Mutations in a nanobody against a bacterial STAS domain protein

The nanobody covered a surface of the target, a bacterial STAS domain protein, made up of glutamate-bearing strands, neighbouring loops with exposed leucine and phenylalanine, and the edges of helices. Nothing was assayed: all structures and effects on binding were model predictions.

Target sequence: MLSPKVELRTEQGILYAEFWDCLRLDPAPVKDLLSKYKTAAAEGSRPDLIIDFSGVTFAGSAALSGFVNLQRTCRQNGGRILLCNLEPTVSEAFRLSRLDSMFSFVADPPAAFQALDA

Starting nanobody: QVQLVESGGGLVQAGGSLRLSCAASGYTENIYISGWFRQAPGKEREGVAAMSLSSGDTLYADSVKGRFTISRDKGKNTVYLQMDSLKPEDTATYYCAAHQRGPSERGLRHWGQGTQVTVSS

Residues were numbered sequentially along each chain, not by an antibody scheme. All mutations were in the nanobody, and each mutant was made from and compared with the baseline, the best design up to that point.

1. The predicted effect of I to K at position 33, R to Y at 101 and G to R at 107 was much weaker binding. No reliable pose emerged. In the baseline, I33 lay against target D21 and L23, R101 formed a salt bridge with target E7, and G107 made a backbone hydrogen bond to target E18. Burying a charge, losing the bridge or crowding the strand could each have contributed.

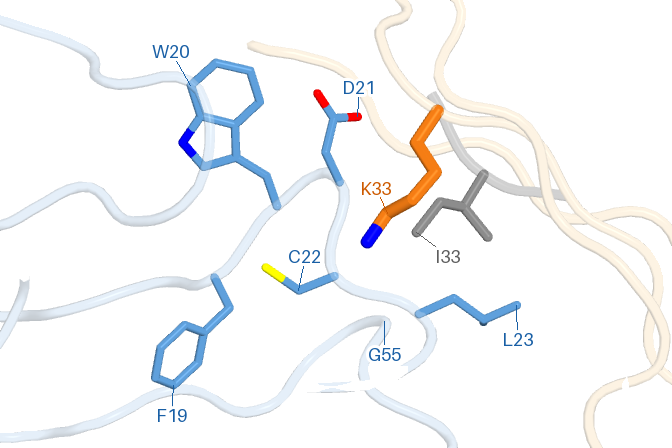
I to K at position 33 near target W20, D21 and L23, with the old side chain gray, the new one orange and target residues blue. Throughout, dashed lines are the polar contacts of just the one model drawn; the description keeps to bonds found in a majority of the models.

2. With D to I at position 57, the modelled complex seemed far more loosely bound. Its arrangement became uncertain. D57, in CDR2, had only grazed target L23, so the contacts did not explain the loss.

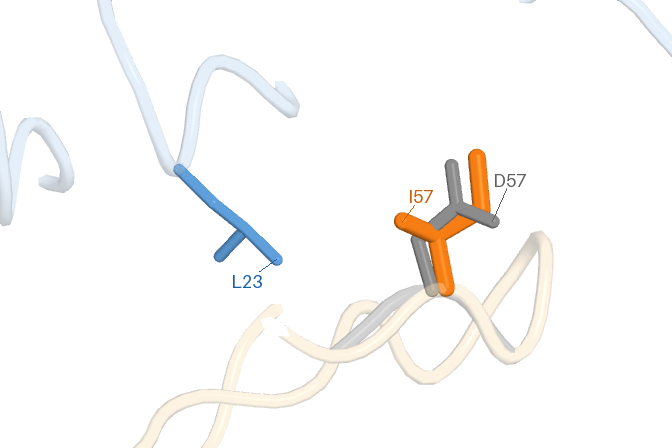
D to I at position 57, with target L23.

3. The mutant with S to G at position 104 and G to T at 107 was predicted to bind more tightly, and became the baseline. CDR3 position 104 made no lasting target contact as either serine or glycine. T107 hydrogen-bonded to target E18 through its side chain, a plausible benefit of placing a hydroxyl beside a carboxylate, although neither mutation was tested alone. Elsewhere, the backbone of nanobody L53 and S54 gained hydrogen bonds to target D21, while Y32 lost its packing on target W20 and D21, and I33 on D21.

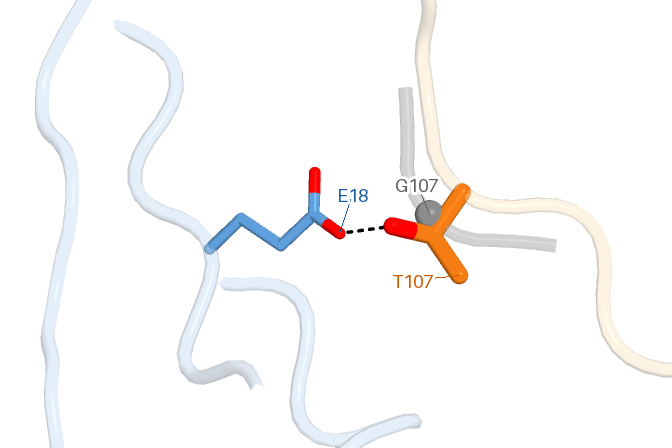
G to T at position 107, with target E18.

4. M to F at position 51 with R to N at 101 gave a large predicted loss of affinity. The nanobody could not be placed with confidence. M51 had scarcely reached target L23, whereas R101 had paired with target E7. Asparagine lacks the reach and charge for that pairing, though the bulkier F51 may also have disturbed CDR2.

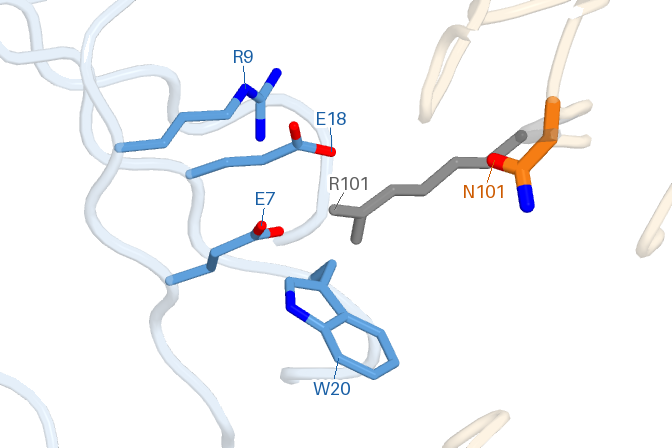
R to N at position 101, overlaid on the baseline pose, with target E7, R9, E18 and W20.

5. The mutant carrying D to V at position 57 and E to G at 105 showed poorer computed binding. V57, like the aspartate, only brushed target L23. Position 105 stayed marginally in touch with target R9 and, as glycine, also with E18. These faint contacts offered no clear explanation.

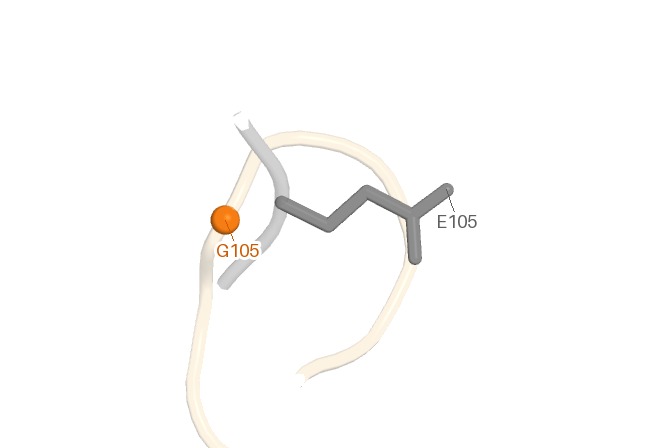
E to G at position 105, with no target residue near enough to be drawn.

6. R to K at position 109 was expected to weaken binding greatly. No dependable pose remained. R109, in CDR3, had formed a salt bridge with target E87 while packing against target S54 and hydrogen-bonding to its backbone. Lysine kept the charge, which suggested that the site also needed arginine's longer reach and broad, hydrogen-bonding guanidinium group.

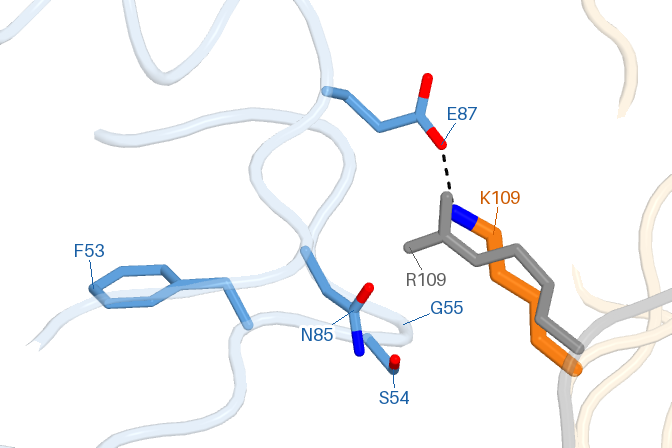
R to K at position 109, with target F53, S54, N85 and E87.

7. The predicted effect of A to T at position 50 and R to Y at 106 was much weaker binding. The model settled on no clear complex. A50 had rested on target T57. R106, despite the like charge of target R9 nearby, had bridged to target E11 and lain along Y16 and P109. Tyrosine could supply packing but no salt bridge; its share of the loss was not isolated.

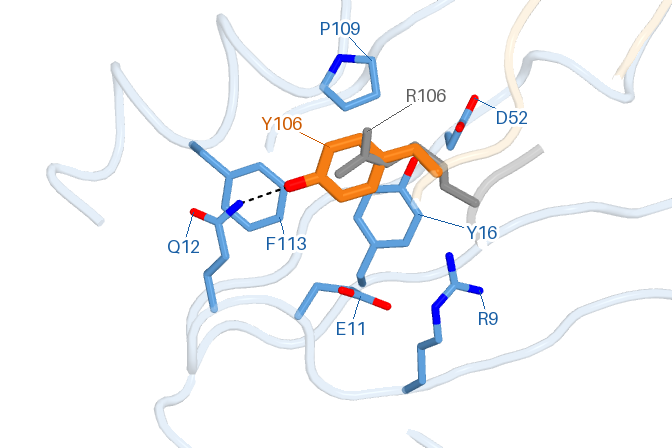
R to Y at position 106, with target R9, E11, Y16 and P109.

8. With S to R at position 54 and R to D at 106, the computed complex seemed more loosely bound. R54 gave up the serine's side-chain hydrogen bond to target D21 but kept the backbone one, packed on target L2 and D21, and bonded to the backbone of target S3. Nanobody L53 and T107 gained packing on target L2 and E18, respectively. D106 lost the arginine's salt bridge and packing and set a negative charge beside target E11, which probably outweighed those additions.

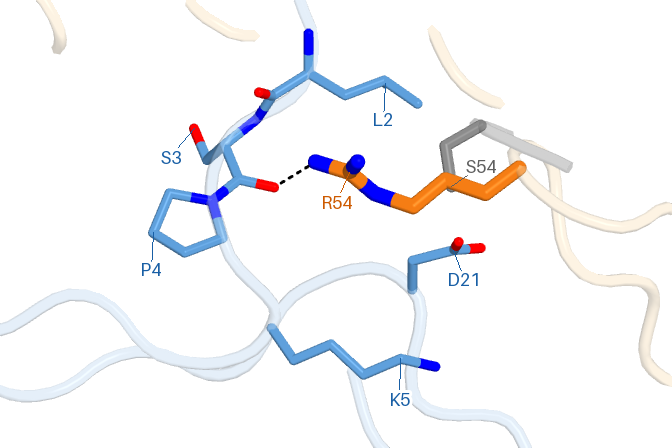
S to R at position 54, with target L2, S3 and D21.

9. The mutant combining I to A at position 33, A to V at 50 and L to F at 59 was predicted to bind more tightly, and all three mutations were carried forward. A33 met target L23, where I33 no longer had a steady contact. V50 extended the alanine's packing from target T57 to L23 and F58, and F59 kept the leucine's partners, target L23, R24 and F58. Together they appeared to fit this largely nonpolar patch more closely.

Nanobody Y32 also regained target W20, A61 reached target F58, and R106 hydrogen-bonded to target Y16. Nanobody S52 lost its packing on target L23, and the backbone bonds from L53 and S54 to target D21 disappeared.

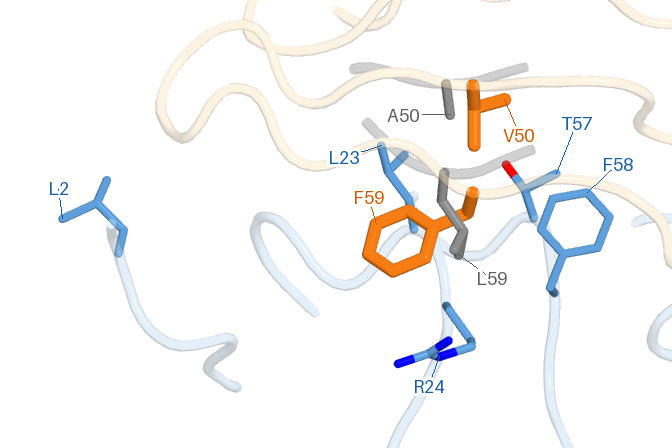
L to F at position 59 and A to V at 50, with target L23, R24, T57 and F58.

10. Y to M at position 32 with R to I at 106 brought a large drop in predicted affinity. The binding geometry was left unresolved. Methionine removed the CDR1 ring that had lain on target W20 and D21, and isoleucine could reproduce neither the salt bridge to target E11 nor the hydrogen bond to Y16. Either might have been responsible.

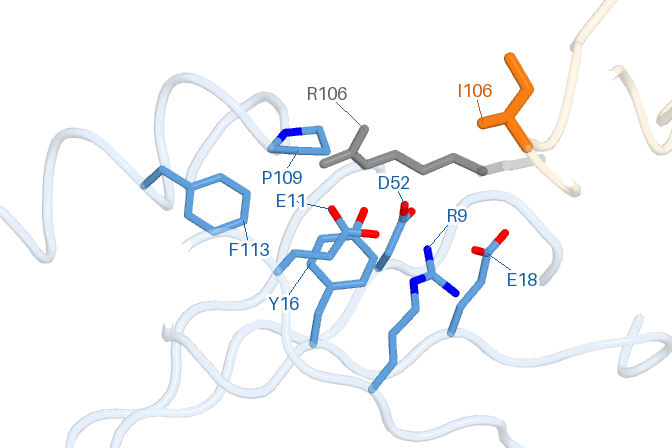
R to I at position 106, overlaid on the baseline pose, with target R9, E11, Y16 and P109.

11. The mutant with S to L at position 52 and T to V at 107 showed far poorer modelled binding. It had no trustworthy pose. Nanobody S52 had hydrogen-bonded to target D21, and T107 to target E18. Both mutations replaced a hydroxyl with hydrocarbon, probably leaving these carboxylates less well satisfied.

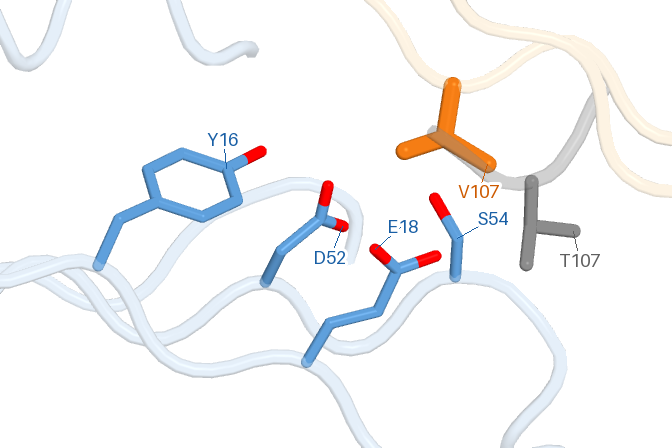
T to V at position 107, with target Y16, E18, D52 and S54.

12. S to M at position 55, D to L at 57 and F to M at 59 were expected to weaken binding severely. Placement on the target became unreliable. Of the original residues, only F59 had made steady contact, with target L23, R24 and F58. A flexible methionine may have covered that patch less well, but the contacts could not account for any effect of the other two mutations.

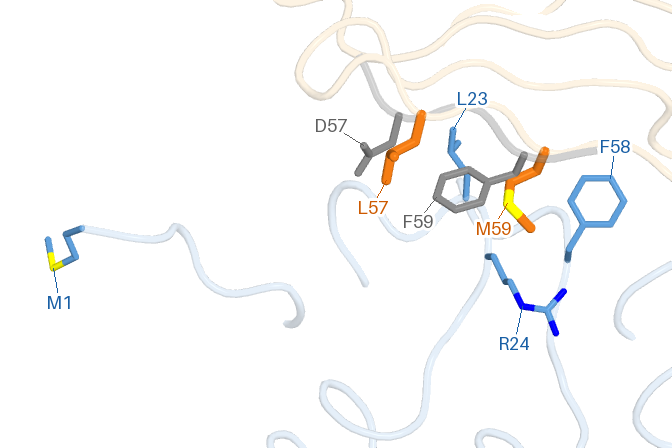
F to M at position 59 and D to L at 57, with target L23, R24 and F58.

13. The computed effect of D to E at position 57 and F to L at 59 was weaker binding. E57 just reached target L23, and L59 retained the phenylalanine's partners. Nanobody A33 lost target L23 as S52 gained it, and R101 added packing and a salt bridge with target E18. The contacts gave no clear cause, though leucine may have filled the patch less fully than the ring.

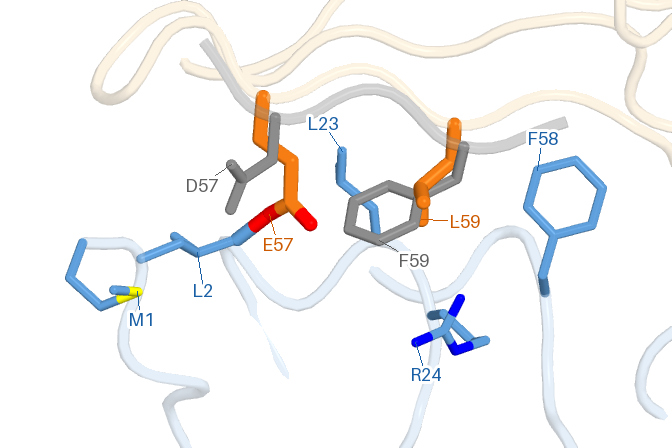
F to L at position 59 and D to E at 57, with target L23, R24 and F58.

14. With V to A at position 50, F to L at 59 and R to D at 109, the predicted complex seemed far more loosely bound. No well-defined pose was found. The first two mutations shrank the side chains covering target L23 and F58, but restored residues present in earlier, well-defined complexes. Suspicion therefore fell mainly on D109, which replaced the salt bridge to target E87 with a like charge.

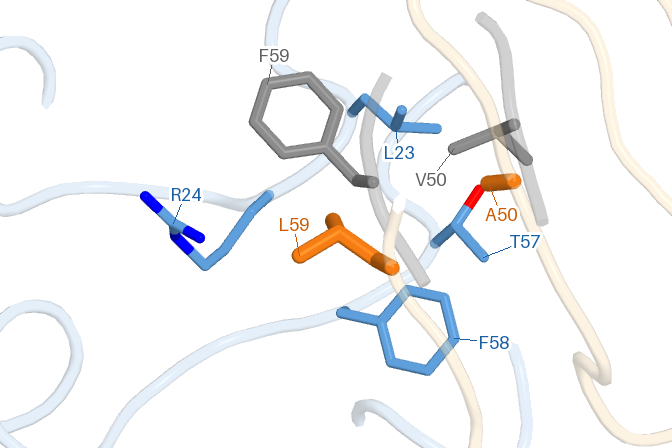
F to L at position 59 and V to A at 50, with target L23, R24, T57 and F58.

15. The mutant with S to I at position 52, S to Y at 54 and R to M at 106 was predicted to bind much less tightly. Its orientation was uncertain. Both serines had hydrogen-bonded to target D21, which now faced bulkier, less polar replacements. Methionine kept some of the length of R106 but could not pair with target E11. These effects were not separable.

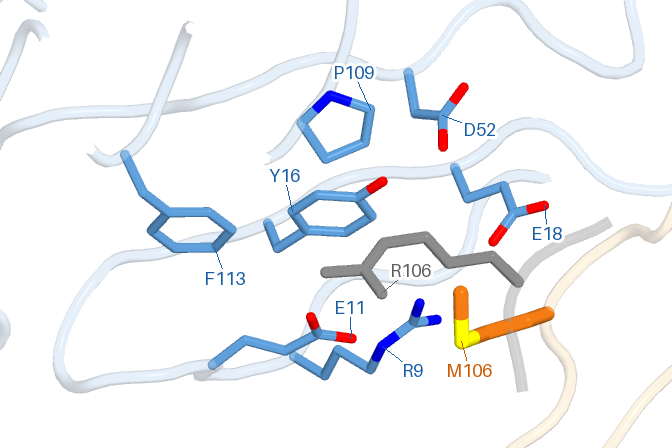
R to M at position 106, overlaid on the baseline pose, with target R9, E11, Y16 and P109.

16. R to L at position 101 with R to A at 106 produced a large computed loss of affinity. No convincing complex formed in the model. The mutations removed the positive partners of target E7 and E11, along with the arginines packed on target W20, Y16 and P109. Any relief of repulsion from target R9 apparently did not compensate.

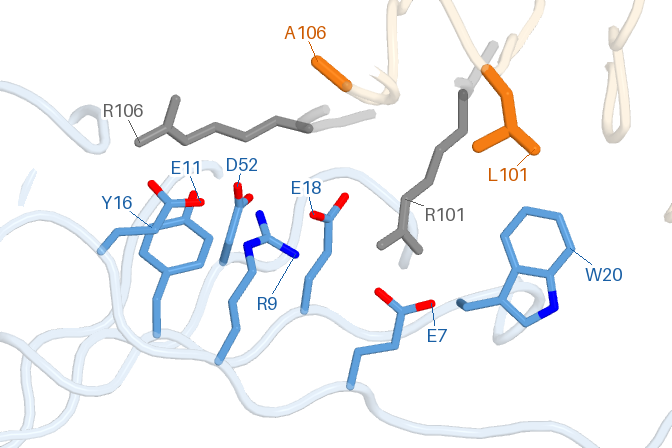
R to A at position 106 and R to L at 101, overlaid on the baseline pose, with target E7, R9, E11, Y16 and W20.

17. The mutant with S to R at position 54 alone showed better predicted binding and was kept. The serine's hydrogen bond to target D21 became a salt bridge, and the longer side chain packed on target L2, W20 and D21. Nanobody R101 also gained a salt bridge with target E18. This pointed to D106 as the liability in mutant 8, although the two baselines differed.

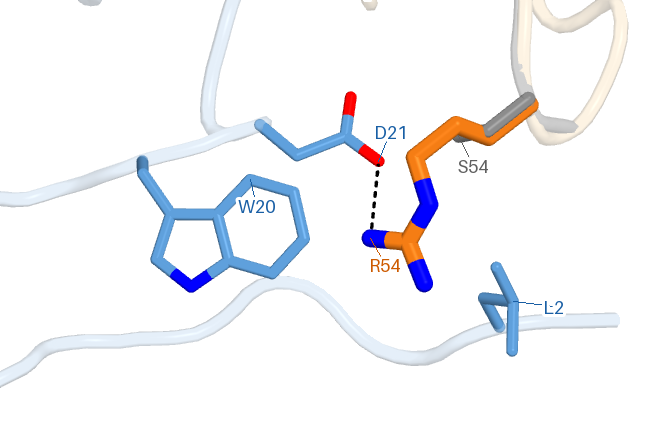
S to R at position 54, with target L2, W20 and D21.

Mutant 17 was the best design overall, with a confidently modelled interface and far stronger predicted binding than the start. It carried A33, V50, R54, F59, G104 and T107.

Final nanobody: QVQLVESGGGLVQAGGSLRLSCAASGYTENIYASGWFRQAPGKEREGVAVMSLRSGDTFYADSVKGRFTISRDKGKNTVYLQMDSLKPEDTATYYCAAHQRGPGERTLRHWGQGTQVTVSS

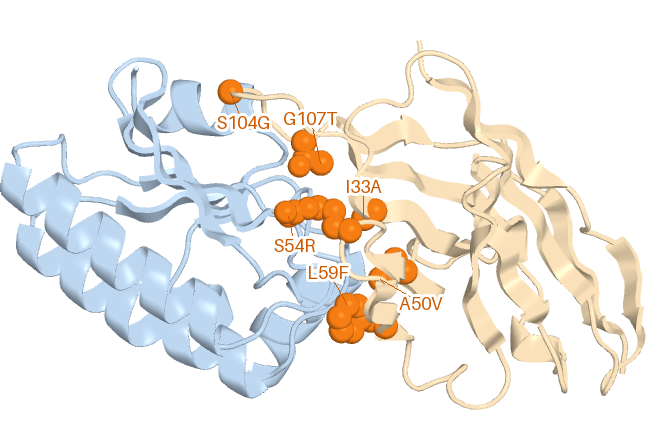
The whole final complex, with the target pale blue, the nanobody pale orange and the side chains that differ from the start as orange spheres.

The predictions favored a nanobody that met the target's acidic residues with arginine: R54 at target D21, R101 at E7 and E18, R106 at E11, and R109, alongside framework R45, at E87. Single mutations supported this at positions 54 and 109, whereas 101 and 106 were changed only in combination. Small hydroxyl-bearing side chains appeared to suit position 52, beside target D21, and position 107, beside target E18. The nonpolar patch around target L23 and F58 was best covered by the combination of small A33, branched V50 and aromatic F59, with Y32 lying on target W20.

The predictions disfavored removing the CDR3 arginines, even for lysine at 109, placing acidic residues opposite target E11 or E87, and exchanging the hydroxyls at 52 and 107 for hydrocarbon. They also favored keeping nanobody D57: despite its minimal contact, every mutant that replaced it was predicted to bind more weakly.